Interviewer: What chemical problem does this site pose?

Designer: The target, a DUF503 domain-containing protein, presents a helix beside a strand, with charged side chains mixed among methionines. A nanobody has to cover the greasy patches while satisfying the polar groups it buries. The structures and verdicts here come from computed assessments of the interface, not from measured affinities.

Interviewer: Both chains are numbered sequentially, with no antibody scheme. The target is: MRMWRSYESPVFGILMLEIKVQGAKSLKDRRQVFRSLQTLLRKRWNVSVTDLGPSGSWSDLAMAVGIVGSSFDSVEDTLSDVMRFLNMKEELSEFSIVRMKREVEKYDVF

The starting nanobody, our first lead, is: EVQLAESGGGLVEPGGSLRLSCAASGRISSFLYMGWGRQAPGKQRELVATIFSDGETNYVDSVKGRFTISRDNAKNTVYLQMNSLKPEDTAVYYCNAFPLIGGSIAERSWGQGTQVTVSS

Predicted structure:
Amino acid sequence: MRMWRSYESPVFGILMLEIKVQGAKSLKDRRQVFRSLQTLLRKRWNVSVTDLGPSGSWSDLAMAVGIVGSSFDSVEDTLSDVMRFLNMKEELSEFSIVRMKREVEKYDVF
Amino acid sequence: EVQLAESGGGLVEPGGSLRLSCAASGRISSFLYMGWGRQAPGKQRELVATIFSDGETNYVDSVKGRFTISRDNAKNTVYLQMNSLKPEDTAVYYCNAFPLIGGSIAERSWGQGTQVTVSS
């Protein structure tokens, strides 16, 4: 008798960031920082990156990074690597991270 | 709220060593990371060293090989061992953390600072 294997359950991870853009003088400056970070993150990881929209200030940037995987460990490791990379970019004094939200959740298969 | 208390600053000659400590207290469940920043007179605060929950570390280039960040999880305390100190290391050193408070959200907190002065 052949036993059927069950599929792996998908795991979704999200990292949300509130960032103060150093020396921003316009909403264009904010968008440029966002697009730079988006490009750098997607170059290094298979992630989705989005701008969370206007906040009323050109120096404030809110953004989200999302990933799907097949295990908690792999998703958490990737988000940790992203956080470490962003900390490195923050050390170059282009921006300051003031708030983060990190969530990882497992979903049922079919 | 999270409270960060720095200690260990002082006056030291070039080439000397100091060890900074930062104790975290208050309502806290875990950390995303902790670290040290510094601010020299007339300059913006810069990050210096960071330690992550898994023990990985980041350093600004100017301190690599001279400074070592470490953590004592039992005491919620982070240390900065500063060796081969130079006059340009003179600054107020601030502890910082992204602590988790009541869930998944973390806001960066800074301590009050401790003065490090390197002069001959």

Step one makes F52->E and I105->D. Binder F52 rests on target R84 and N87, and I105 on target R99 and K101. Does predicted affinity stay intact?

Designer: No, it drops sharply, and no reliable pose emerges. Acids look suitable beside basic residues, but the old side chains cover those residues' hydrocarbon stems, and losing that cover may outweigh the attraction.

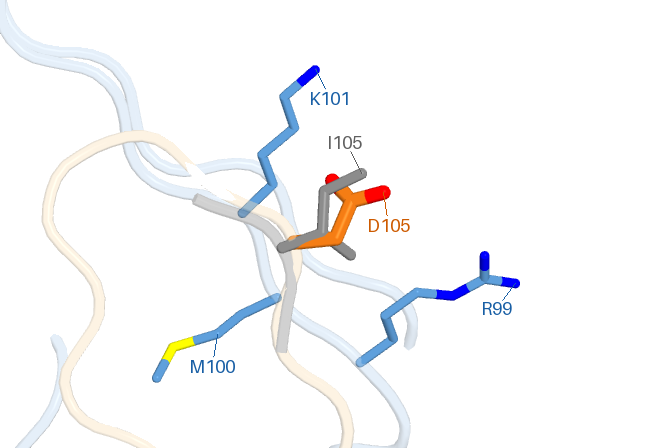
I105->D near target R99, M100 and K101; in close-ups, old side chains are gray, new ones orange and target residues blue. These views use one predicted model apiece and draw its polar contacts as dashes; the text counts only contacts that most of the models share.

Interviewer: Next come F52->L, S104->N and I105->T. Binder S104 makes a backbone hydrogen bond with target R102. How do they look for binding?

Designer: Poor; predicted binding deteriorates badly, with no dependable pose. Leucine may be an inadequate substitute for the flat ring, but the three mutations can't be separated.

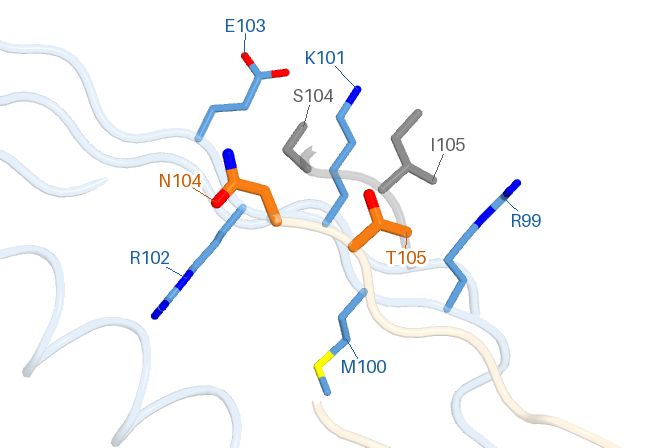
S104->N and I105->T beside target R99 through E103.

Interviewer: Imagine only S30->G and Y59->R. Binder S30 has no steady contact, and Y59 grazes target E91. How would affinity compare?

Designer: It is predicted to be higher, so this becomes the current lead. G30 still makes no steady contact and R59 only grazes E91, but binder V60 now meets E91 and S104 hydrogen-bonds to target E103. The effect may be indirect.

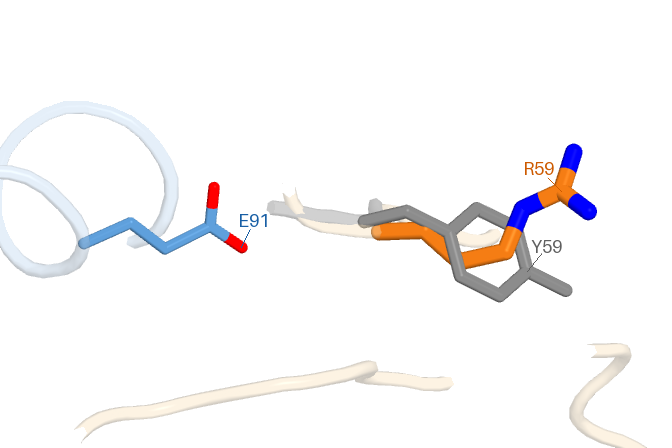
Y59->R near target E91.

Interviewer: Does affinity survive L32->I, Y33->L and R59->Y? Binder L32 and Y33 lie against the target's methionine patch, M83 and M100, while R59 skims E91.

Designer: No, predicted affinity falls steeply, and the pose is uncertain. Tyrosine at 59 was compatible with the starting pose, so I suspect the reshaped packing at 32 and 33.

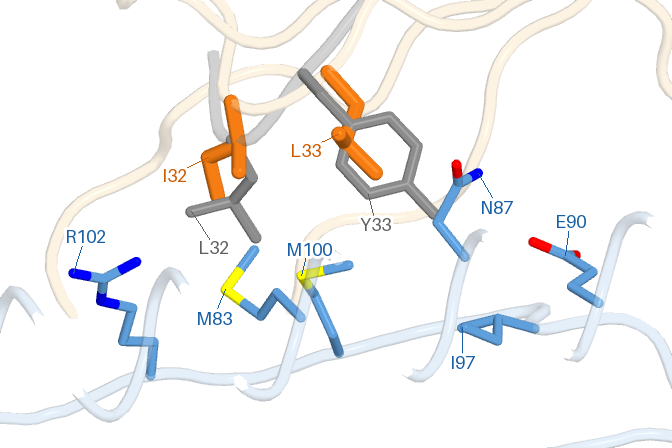
L32->I and Y33->L with target residues including M83 and M100.

Interviewer: How do R59->Y and I105->T look? Binder R59 brushes target E91, and I105 covers target R99 and K101.

Designer: Promising: predicted binding improves, and both enter the current lead. Y59 brushes E91, V60 loses its contact there, and T105 still covers R99 and K101. Threonine keeps isoleucine's strand-friendly branching while adding polarity, which may suit those charged neighbours, though it isn't isolated here.

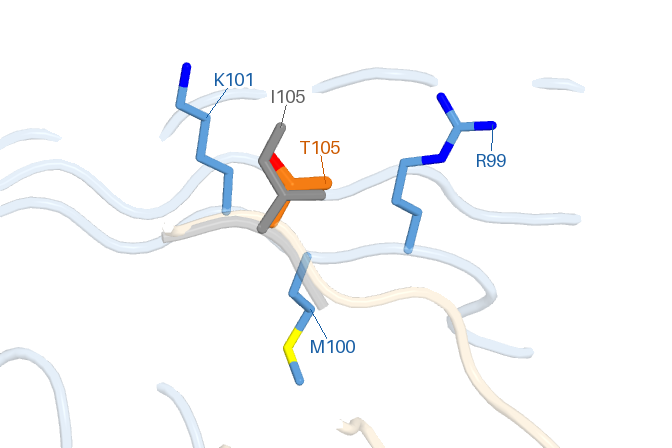
I105->T beside target R99, M100 and K101.

Interviewer: Picture E56->Y, A106->K and R108->Y. Binder E56 leans on target R84, and A106 pairs backbones with target M100. R108 forms a salt bridge with target E90 and hydrogen-bonds to the backbone of I97 and V98. Where would affinity land?

Designer: Far below the current lead's, by prediction, with no trustworthy pose. Tyrosine cannot reproduce R108's salt bridge, and lysine adds positive charge along an already basic strand. Either could contribute.

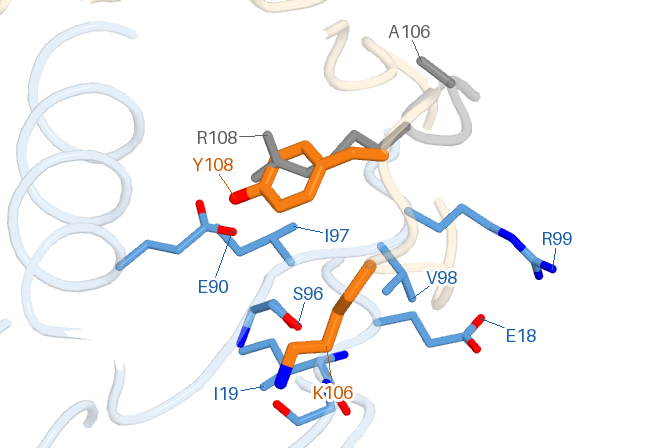
R108->Y and A106->K laid onto the earlier pose, with target residues including K20, E90, I97 and V98.

Interviewer: Do A106->I and R108->L, at those same strand-pairing positions, preserve affinity?

Designer: No, predicted affinity drops heavily. The pose shifts: binder I106 pairs with target R102 instead of M100, and L108 with M100 instead of V98. The strand has slipped two residues, and binder D61 ends up near the like-charged target E91. Backbone bonds can form in several registers, so R108's side chain may help select one.

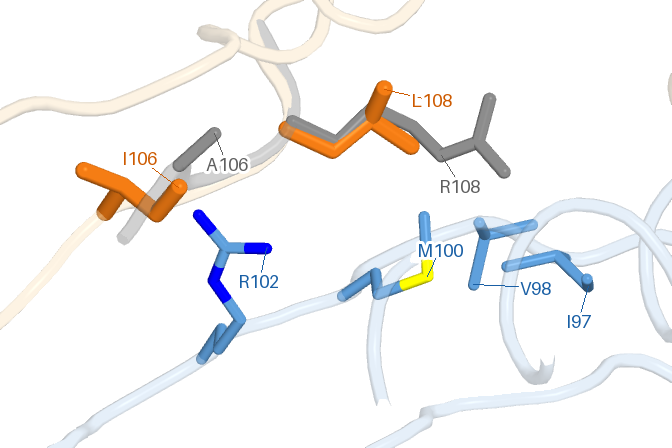
R108->L and A106->I, with the old binder laid onto the new pose, near target I97, V98, M100 and R102.

Interviewer: What about T105->I with R108->L? Binder T105 sits on target R99 and K101, and R108 bridges to target E90.

Designer: Poor; modelled binding is much weaker, without a convincing pose. Isoleucine at 105 was accommodated in earlier leads, which points to losing R108 as the main cost.

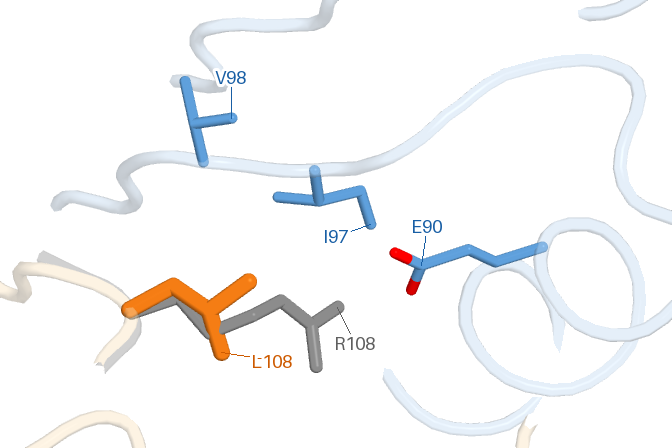
R108->L laid onto the earlier pose, near target E90, I97 and V98.

Interviewer: Suppose we take A106->T and E107->F. Binder A106 bonds to target M100's backbone, and E107 packs against target R99 in a salt bridge. How does affinity compare?

Designer: It is predicted to be far lower, and the pose is unresolved. Phenylalanine gives up the charge pairing, and threonine might crowd the paired strands.

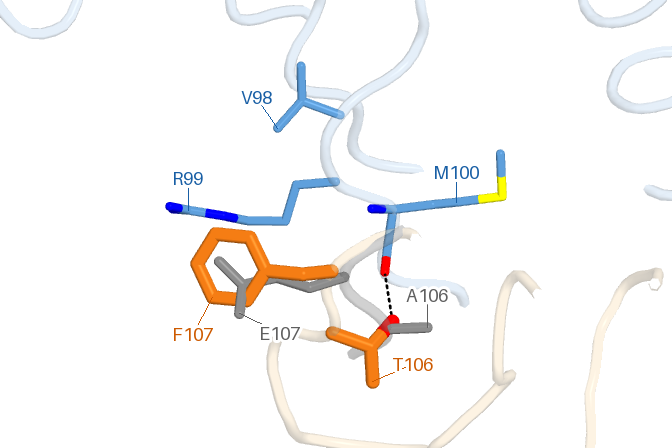
A106->T and E107->F beside target V98, R99 and M100.

Interviewer: Does affinity hold with F52->W and N58->P? Binder F52 now covers target M83, R84 and N87. N58 hydrogen-bonds to target N87 and R84's backbone, and touches M88.

Designer: No, computed affinity falls a long way. W52 keeps the same partners, but P58 merely grazes target E91. The pose shifts, binder Y33 leaves the methionines, and T50 loses its bond to N87. Proline cannot donate hydrogen bonds, so it plausibly unravels this network, though the larger ring may contribute.

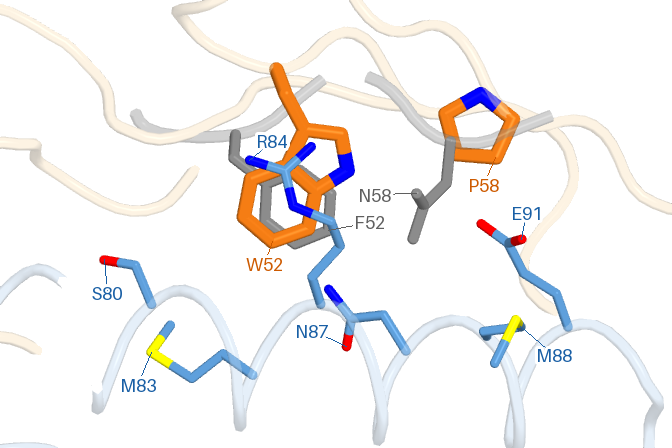
F52->W and N58->P with target S80, M83, R84, N87, M88 and E91.

Interviewer: How do T50->V, F52->E and S104->N look? Binder T50 hydrogen-bonds to target N87, F52 lies on the helix, and S104 bonds to target R102 and E103.

Designer: Poor; predicted binding worsens greatly, and no pose is credible. Valine has threonine's shape without the hydroxyl that bonds to N87, but the ring at 52 disappears too, so blame is uncertain.

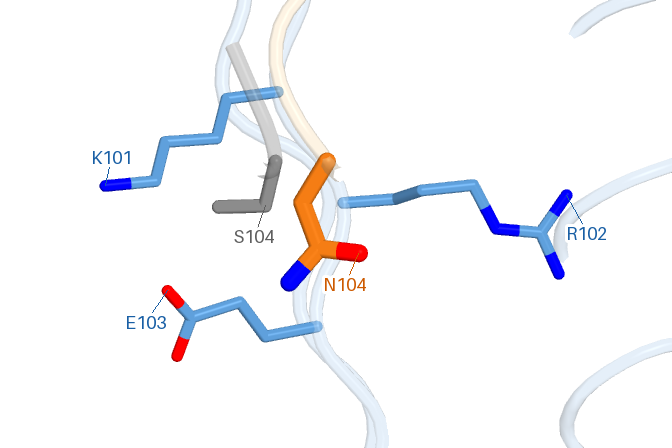
S104->N near target K101, R102 and E103.

Interviewer: Imagine just L32->V and Y33->V. Binder L32 touches target M100 and R102, and Y33 touches M83 and M100. What happens to affinity?

Designer: It is expected to be much lower, with no settled pose. Valines are hydrophobic but probably too short to reach across the methionines.

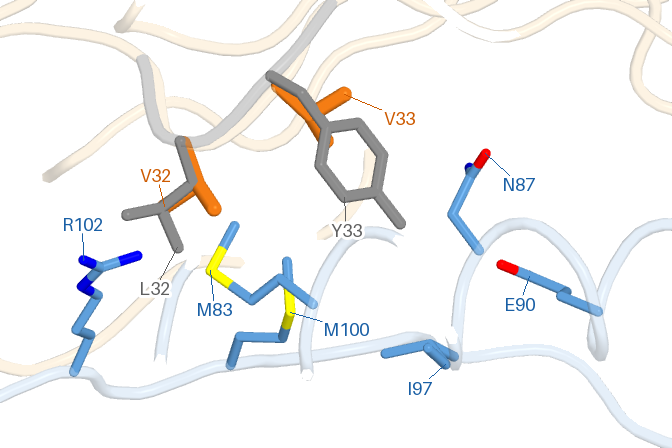
L32->V and Y33->V laid onto the earlier pose, with target residues including M83, M100 and R102.

Interviewer: Is affinity intact after Y33->F and E56->L? Binder Y33 covers those methionines, and E56 lies against target R84.

Designer: No, predicted affinity drops. F33 and L56 keep those contacts, while binder F52 loses target M83. The missing hydroxyl or the missing negative charge near R84 could matter; the contacts don't settle it.

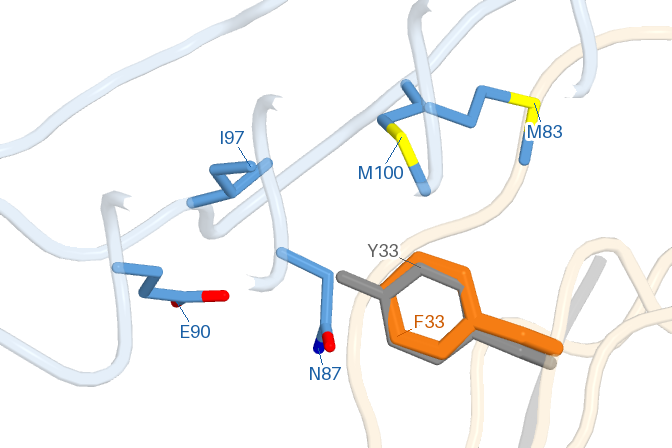
Y33->F with target M83, N87, E90, I97 and M100.

Interviewer: How do D54->R, T57->S and S104->T look? Binder D54, initially paired with target R84, now only skims S80. T57 has no steady contact, and S104 bonds to target R102 and E103.

Designer: Promising: predicted binding improves, and the current lead takes all three. R54 forms salt bridges with target D77 and D81 and rests on S80. Binder S57's backbone and N58 gain hydrogen bonds to R84, while T104 keeps serine's bonds. Reaching the helix's acidic patch is the likeliest benefit, though unproven alone, and it comes despite binder E56 now lying near D81.

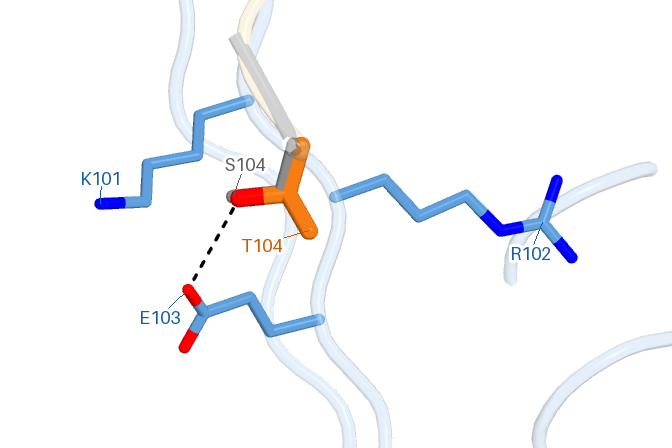
S104->T beside target K101, R102 and E103.

Interviewer: Consider Y33->L with F98->W. Binder Y33 contacts target M83, N87 and M100, and F98 lies along target I97 through M100. How would affinity compare?

Designer: It is predicted to be far lower, with no reliable pose. Leucine removes a broad ring, and tryptophan may overfill the space against the strand.

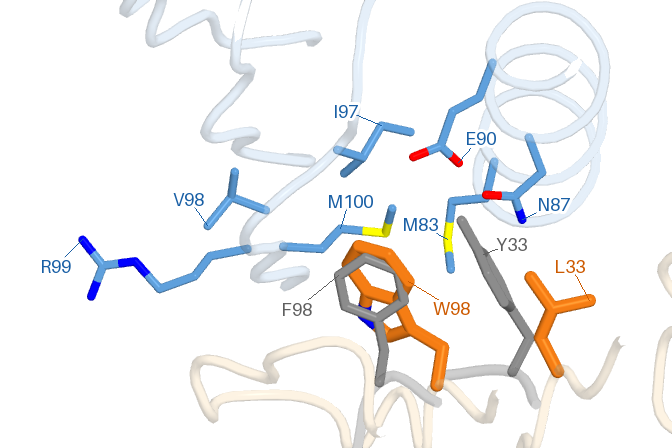
F98->W and Y33->L with target M83, N87, E90 and I97 through M100.

Interviewer: Do F52->E and T104->H leave affinity intact? Binder F52 rests on target R84 and N87, and T104 bonds to target R102 and E103.

Designer: No, predicted affinity drops sharply, even though E52 forms a salt bridge with R84 and hydrogen-bonds to target S80. H104 keeps the backbone bond to R102 but loses the bond to E103. Binder Q44, R45 and L47 also lose packing on the target loop from E90 to S93. New polar contacts apparently don't repay what is lost.

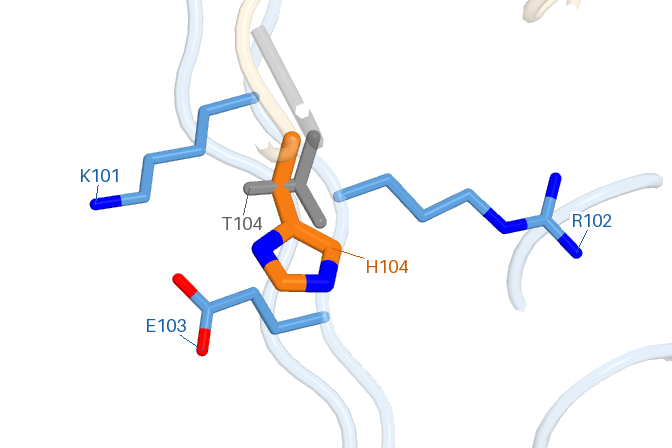
T104->H near target K101, R102 and E103.

Interviewer: What is the outlook for T50->Q, S57->E and A106->D? Binder T50 bonds to target N87, while the backbones of S57 and A106 bond to target R84 and M100, respectively.

Designer: Poor; modelled binding deteriorates severely, and the pose is indeterminate. Glutamine may be too long for T50's place, and aspartate generally favors strands poorly.

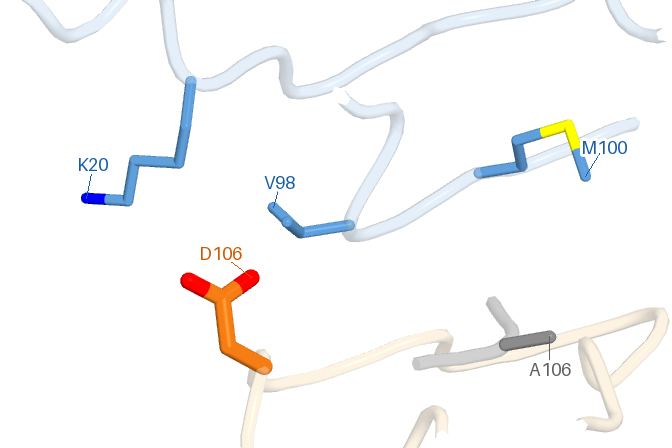
A106->D laid onto the earlier pose, near target K20, V98 and M100.

Interviewer: Imagine only E56->D and T104->R. Binder E56 lies on target R84 near the like-charged D81, and T104 bonds to target R102 and E103. Where does affinity land?

Designer: It is predicted to be comparable, so the current lead stays. D56 gains a salt bridge with R84 and escapes the repulsion, while R104 touches E103 but loses the hydrogen bonds. Gain and loss may cancel.

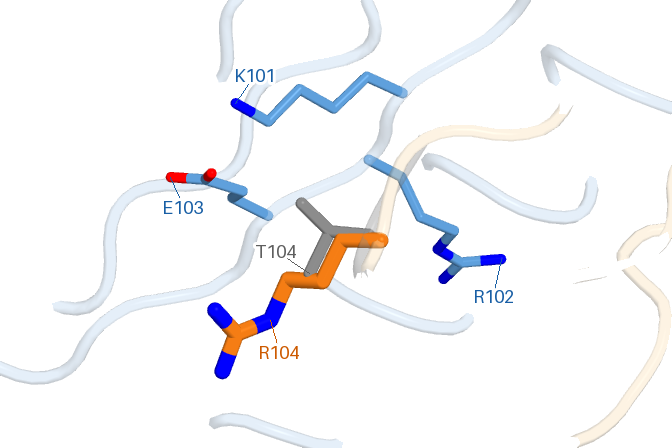
T104->R beside target K101, R102 and E103.

Interviewer: Which design comes out best overall?

Designer: The one from step fourteen, predicted to bind far better than the start. It carries S30->G, D54->R, T57->S, S104->T and I105->T: EVQLAESGGGLVEPGGSLRLSCAASGRISGFLYMGWGRQAPGKQRELVATIFSRGESNYVDSVKGRFTISRDNAKNTVYLQMNSLKPEDTAVYYCNAFPLIGGTTAERSWGQGTQVTVSS

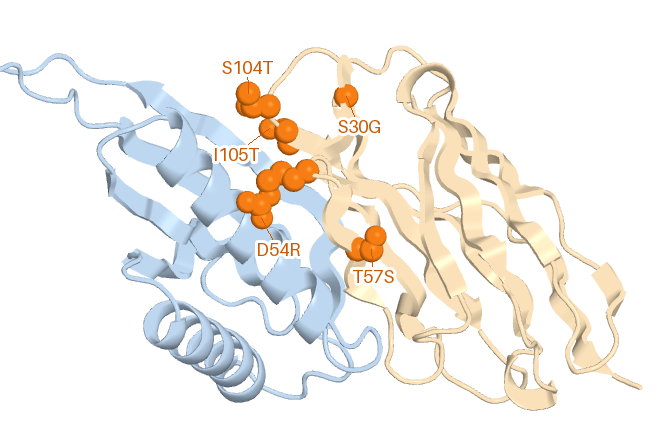
The final complex, with the target pale blue, the binder pale orange and side chains differing from the start as orange spheres.

Interviewer: So what does this target want from a binder?

Designer: Along the target strand, the predictions favor backbone pairing through binder 104, 106 and 108, with small residues at 104 and 106, threonine at 105 and F98 packed alongside. Binder E107 complements target R99, and R108 complements target E90.

On the helix, they favor binder F52 over target R84 and N87, T50 and N58 as hydrogen-bonding partners, R54 reaching target D77 and D81, and an acid at 56. Binder L32 and Y33 cover the methionine patch, while framework residues Q44, R45, L47 and W110 meet the target loop.

They disfavor replacing R108, shrinking the side chains at 32 and 33, putting proline at 58, or trading F52's ring for an acid. Because mutations came in groups, each single-position preference remains an inference.